The target was a polymerase nucleotidyl transferase domain-containing protein from Thermoproteota.

Target sequence: MEIIKRRKRELRKRVELARGFLQSIYGYLSPMTAIIIGSTARGDFNQWSDIDLVIISDRFPENPIDRFRMVELKILPGIEPIPLRTADLMRLVEKKAPVLEDMVEGIFLVDDLGIRRVLLDRTKKRILDQNSRQ

Starting nanobody, numbered sequentially along the chain: QVQLQESGGGLVQAGGSLRLSCAASAAPVRFAYMGWYRQAPGKERAAAAAAGRGGLTPAADSVKGRFTISRDNAKNTVYLQMNSLKPEDTAVYYCAAVAIRGAFIEYWGQGTQVTVSS

This is the structural model for those sequences.
Amino acid sequence: MEIIKRRKRELRKRVELARGFLQSIYGYLSPMTAIIIGSTARGDFNQWSDIDLVIISDRFPENPIDRFRMVELKILPGIEPIPLRTADLMRLVEKKAPVLEDMVEGIFLVDDLGIRRVLLDRTKKRILDQNSRQ
Amino acid sequence: QVQLQESGGGLVQAGGSLRLSCAASAAPVRFAYMGWYRQAPGKERAAAAAAGRGGLTPAADSVKGRFTISRDNAKNTVYLQMNSLKPEDTAVYYCAAVAIRGAFIEYWGQGTQVTVSS
């Protein structure tokens, strides 16, 4: 019981850190979708784990390094931003990249772009195709 | 001091292939981003391909599937496989990396020339 309460408190701290970072960038990157993925989302993090934070916005430039420059002054220790444009996400979808399942099961903090529904619809279609043989 | 060292450039005929490598020395630095840029004569440097930390940042792969990037995080090394090369691919190819733990720091290699003859 105490271990579970401590883990929930630690998870809430990580989520609030990510929310604070997002508040500092929302005004110039909105509309956006932001998703915690990885060990924080799974609950198997330790005190040394980074918070992997996918940020999807077409306000990001096409040049990947410039995306980090846009957020560099706001970066909080322990946050690992993963800055994407919607075209990047679509390439991941076309390649059926394993990271898409991490995003579907991630913690969505903001979803202005409706990305959760897009990913779920593609997962639902795959499940329906699998089950159509019954 | 972190240094990025490119290798694998050279002269190749159109239709050929090259594999570029970029190794980061002076461990232990973990990069949020490692990737390739290119600069053709008279043009600005532009992203050619990129990989984020953990493979989660899909920078644009090479146009139309000809370039493939891969990353070995254990060695802090990134590779660019270039197939079906065209004269338009002639450029200096630069390795770049970003570290963001506590501070934002860009690292750039010195560049490696790729020349594609027709």

All structures and effects were computational predictions, and nothing was measured in the laboratory.

The first mutant, T57→R in the binder's CDR2, greatly underperformed the starting design in silico. T57 had only grazed target L84, and the mutant could not be placed reliably. So little lost contact does not explain the result, although a long, charged arginine may have been hard to accommodate.

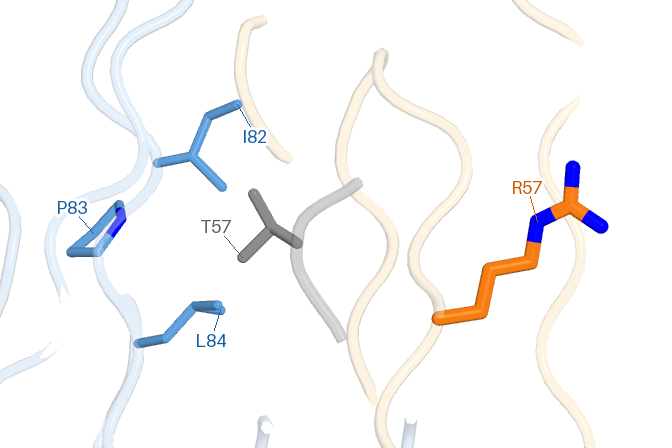
T57→R is overlaid on the earlier pose near target I82, P83 and L84, with the old side chain gray, the new one orange and target residues blue. Only one of the repeated predictions is pictured each time, with dashes for its possible hydrogen bonds; the description keeps to bonds found in a majority of the models.

The CDR2 pair L56→F and P58→A reduced predicted binding. L56 had rested against target I82 and V99, and P58 against target D88. No dependable complex emerged, and the two effects could not be separated.

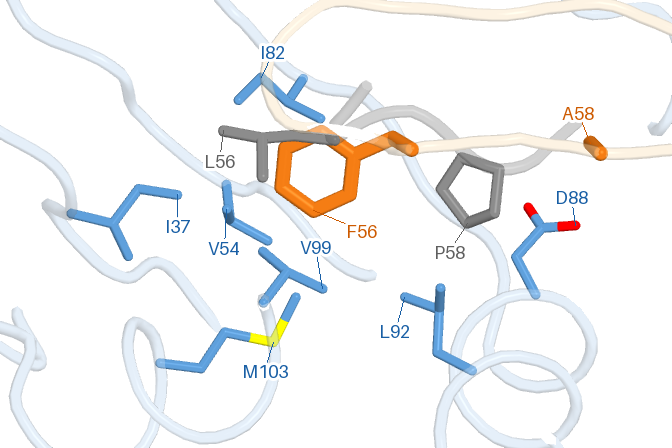
L56→F and P58→A are overlaid on the earlier pose near target I82, D88 and V99.

A32→D in CDR1 was predicted to be severely damaging. The alanine had touched target F68. The mutant's pose was uncertain, but a carboxylate would plausibly be unwelcome beside that ring and the target's acidic E80.

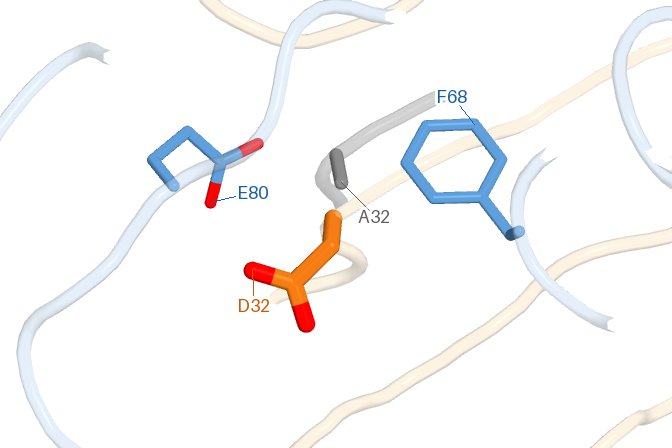
A32→D is shown with target F68 and E80.

Combining Y33→E, R53→P and F104→L, one in each CDR, sharply reduced predicted binding. Y33 had covered target P64, I65 and F68, R53 had formed salt bridges with target D52 and E80, and F104 had lain against target F68, R69 and E72. The new contacts were unresolved, and any of the mutations could have contributed.

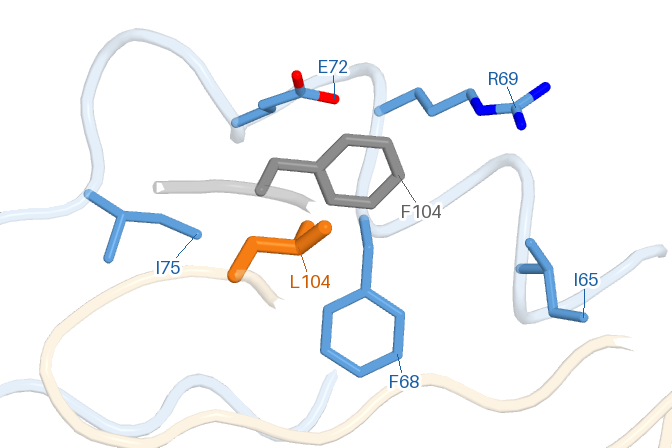
F104→L is shown with target F68, R69 and E72.

Y33→I with F104→L also fell far behind in silico, leaving no reliable pose. Both aromatic rings flanking target F68 gave way to smaller aliphatic side chains, which may have covered it less well.

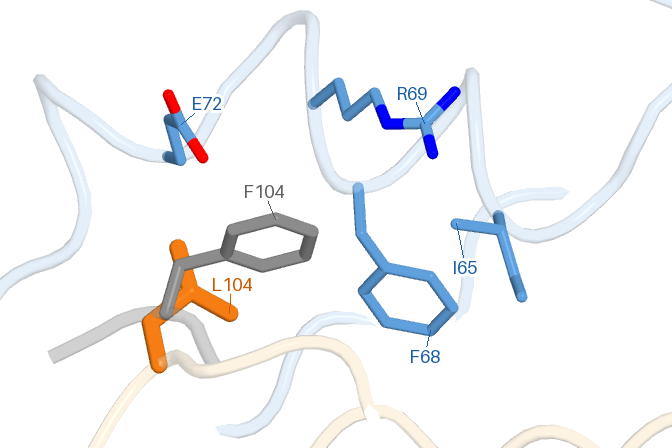
F104→L is overlaid on the earlier pose near target F68, R69 and E72.

The mutant carrying R53→A, T57→V and R101→N underperformed in silico and could not be positioned with confidence. Loss of the salt bridges from R53 to target D52 and E80 was a plausible cause, since T57 made little contact and R101 in CDR3 made none consistently, but it was not isolated.

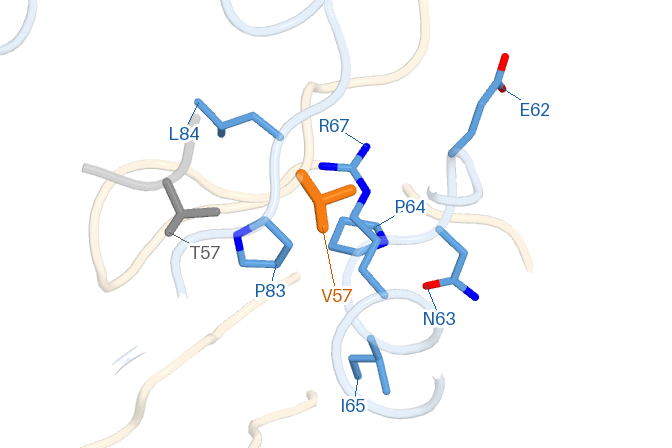
T57→V is overlaid on the earlier pose near target P64, R67 and L84.

Together, R30→Y, Y33→H and I100→L were predicted to be highly damaging. They removed the CDR1 charge that had paired with target D50, changed the ring over target P64, I65 and F68, and reshaped a CDR3 contact with target F68, I75 and P81. No trustworthy pose showed which mattered most.

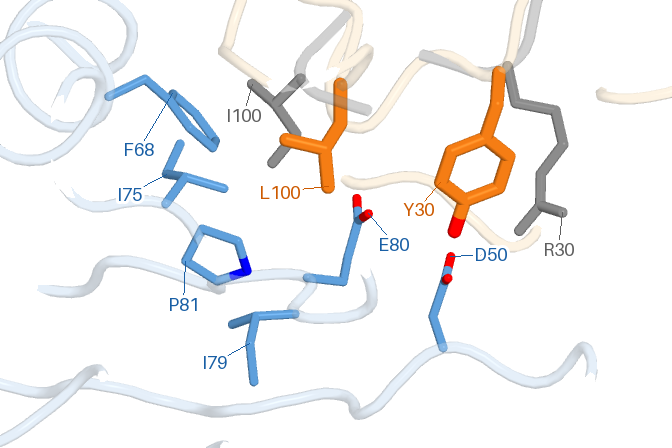
I100→L and R30→Y are overlaid on the earlier pose near target D50, F68, I75 and P81.

With E106→A in CDR3, predicted binding was reduced. The glutamate had formed a salt bridge with target R69. Although the new arrangement was uncertain, alanine cannot make that pairing, suggesting that the charge was useful.

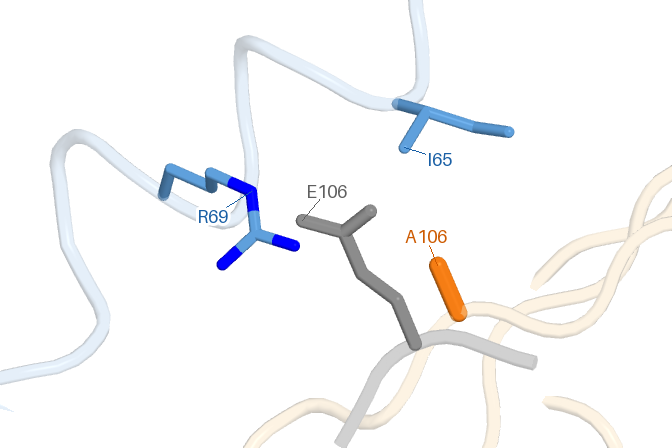
E106→A is shown with target I65 and R69.

Y33→I alone greatly underperformed in silico and gave no credible pose. A branched isoleucine probably could not replace the broad ring lying across target P64, I65 and F68. This mutation was enough to account for the earlier loss alongside F104→L, leaving the leucine's own effect unknown.

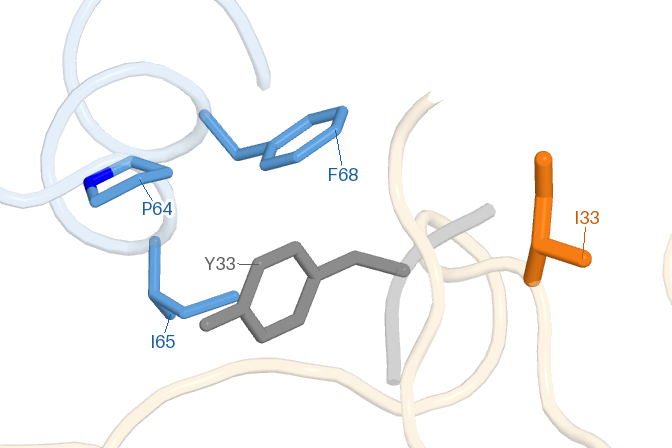
Y33→I is shown with target P64, I65 and F68.

F104→M outperformed the starting design in silico and became the best design so far. Methionine kept the contacts with target F68, R69 and E72, while binder L56 gained one with target L92. A flexible hydrophobic chain may have fitted this partly charged surface more easily than a rigid ring.

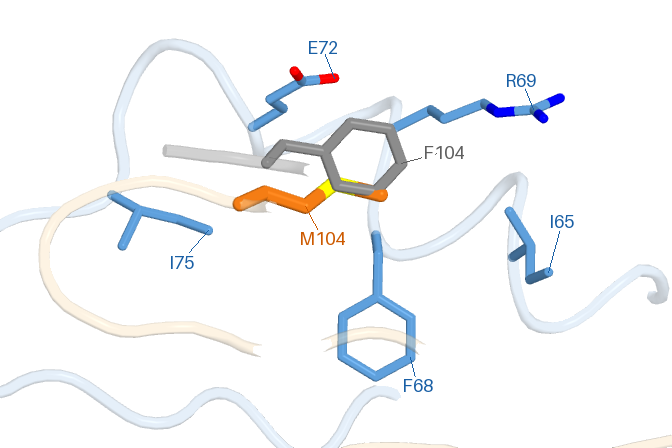
F104→M is shown with target F68, R69 and E72.

Adding G54→Y and P58→Y in CDR2 improved predicted binding, and both were carried forward. In the preceding design these positions had only brushed the target. Y54 now met target I82 and V99 and made a backbone hydrogen bond to target K95, while Y58 lay along target E62, N63 and P64. The added surface apparently outweighed contacts lost elsewhere with target N63 and I65, though neither tyrosine was tested alone.

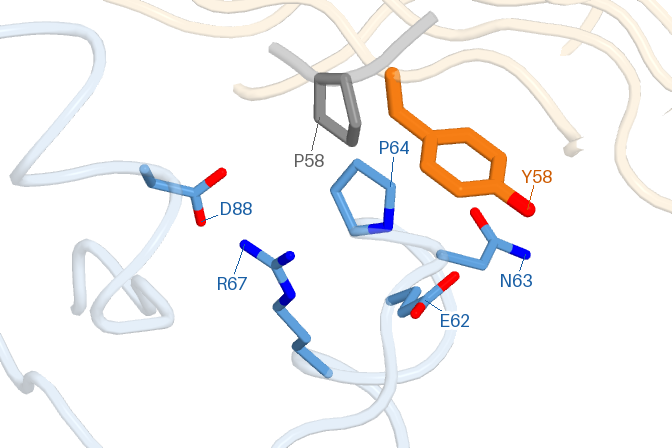
P58→Y is shown with target E62, N63 and P64.

The CDR2 mutant A50→V, L56→I and Y58→R underperformed the best design so far in silico. V50 still touched target P64, and I56 kept target L92 while trading D88 for L84. R58 formed a salt bridge with target E62 but approached the target's R67 and R91, where repulsion may have offset that gain. Binder Y54 also exchanged its hydrogen bond to target K95 for one to D52.

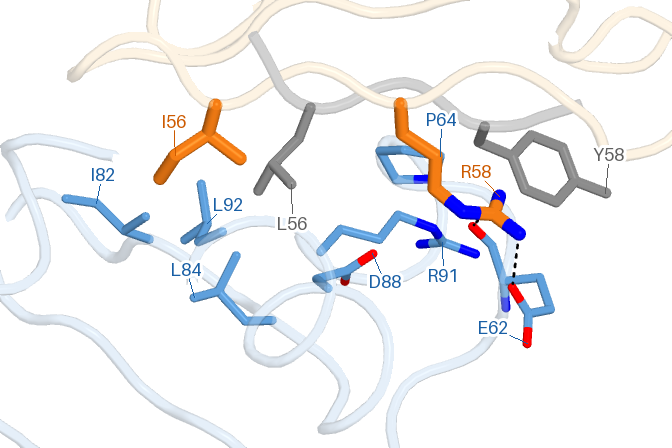
Y58→R and L56→I are shown with target E62, L84, R91 and L92.

G52→F in CDR2 left predicted binding essentially unchanged and was not kept. The ring reached target F68 and P83, where glycine had made no steady contact. Binder R53, Y54 and L56 lost interactions with target I82, K95 and D88, respectively, perhaps cancelling the benefit.

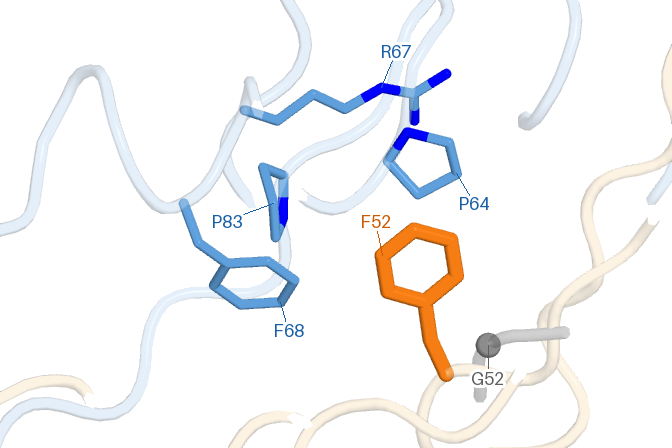
G52→F is shown with target F68 and P83.

G55→S in the same loop was predicted to be tolerated, with no clear gain, and was not adopted. Both residues hydrogen-bonded to target K95 through the backbone, an interaction that needs no side chain.

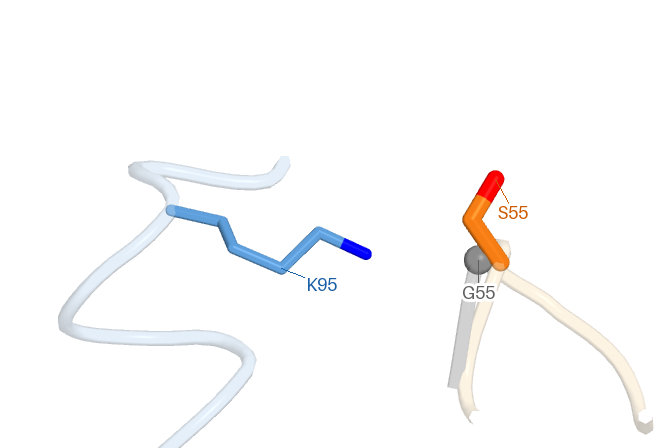
G55→S is shown with target K95.

L56→A reduced predicted binding. Leucine had touched target D88 and L92, whereas alanine reached only L92, and the neighbouring binder residues R53 and Y54 rearranged their contacts. The position appeared to need more hydrophobic bulk than a methyl group.

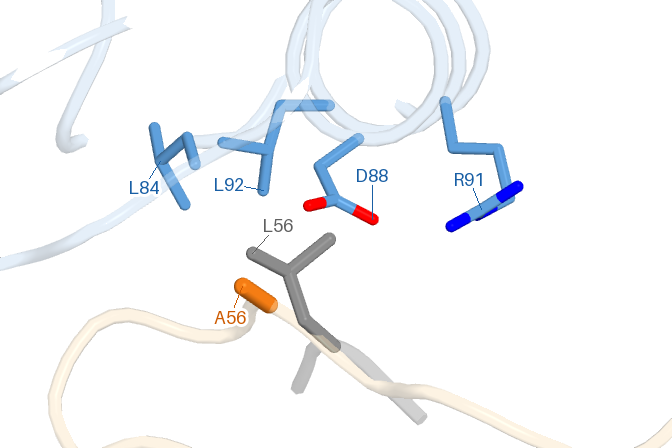
L56→A is shown with target D88 and L92.

R53→F, G102→A and E106→D were jointly predicted to be very damaging. R53 had paired with target E80 and touched I82, but phenylalanine found no steady partner. In CDR3, A102 lost the glycine's marginal contacts, while D106 preserved the salt bridge to target R69. The missing arginine was therefore the likeliest cause, though unproven.

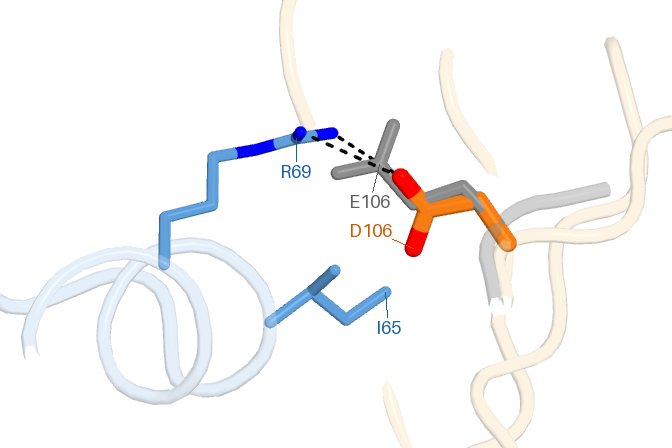
E106→D is shown with target I65 and R69.

A32→S, G52→F and L56→F together outperformed the best design so far in silico and were retained. The pose shifted, and S32 kept its contact with target F68 while adding a hydrogen bond to E80. F52 met target F68, I82, P83 and L84. Where leucine had touched target D88 and L92, F56 settled among target I37, V54, I82, L84, L92, V99 and M103, a hydrophobic pocket suited to a large ring. Because G52→F alone had been neutral, and L56→F with P58→A had underperformed, the benefit probably depended on the combination or on the mutations already adopted.

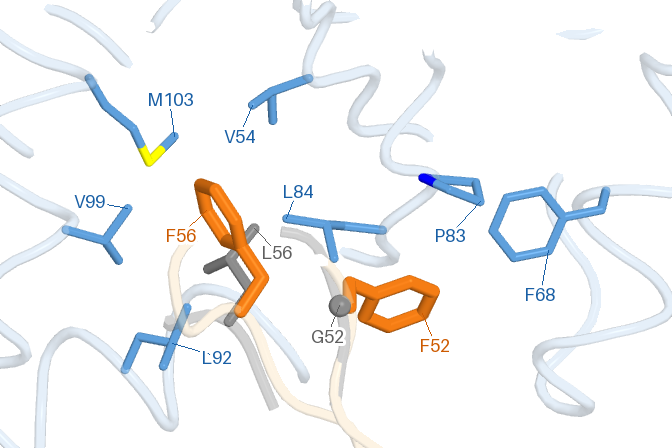
L56→F and G52→F are shown near target F68, P83, L92 and V99, with the old binder overlaid on the new pose.

This last mutant was the best overall, with predicted binding greatly improved over the start and a confidently modelled interface. It carried A32→S, G52→F, G54→Y, L56→F, P58→Y and F104→M.

Final sequence: QVQLQESGGGLVQAGGSLRLSCAASAAPVRFSYMGWYRQAPGKERAAAAAAFRYGFTYAADSVKGRFTISRDNAKNTVYLQMNSLKPEDTAVYYCAAVAIRGAMIEYWGQGTQVTVSS

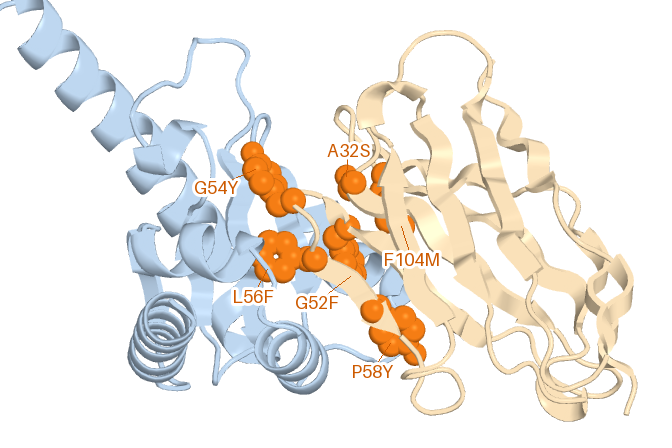
The final complex is shown with the target pale blue, the binder pale orange and side chains that differ from the start as orange spheres.

Overall, the predictions favored hydrophobic cover for the target's P64, I65 and F68, supplied by binder Y33, V98, I100 and a flexible M104, with support from framework Y37 and W108. They also favored an aromatic CDR2, taken as a set: F52 against target F68 and P83, Y54 beside target I37 and D52, F56 in the pocket around target L92 and V99, and Y58 along target E62 and P64. Complementary charges bordered these surfaces, with binder R30 and R53 facing the target's acidic D50, D52 and E80 cluster, and an acidic residue at binder position 106 facing target R69. Binder position 32 suited a small, uncharged side chain.

Single mutations in the binder argued against aspartate at 32, isoleucine at 33, arginine at 57 and alanine at 56 or 106. Less directly, the predictions for combined mutants discouraged removing R53 or placing a positive charge at 58, close to the target's R67 and R91.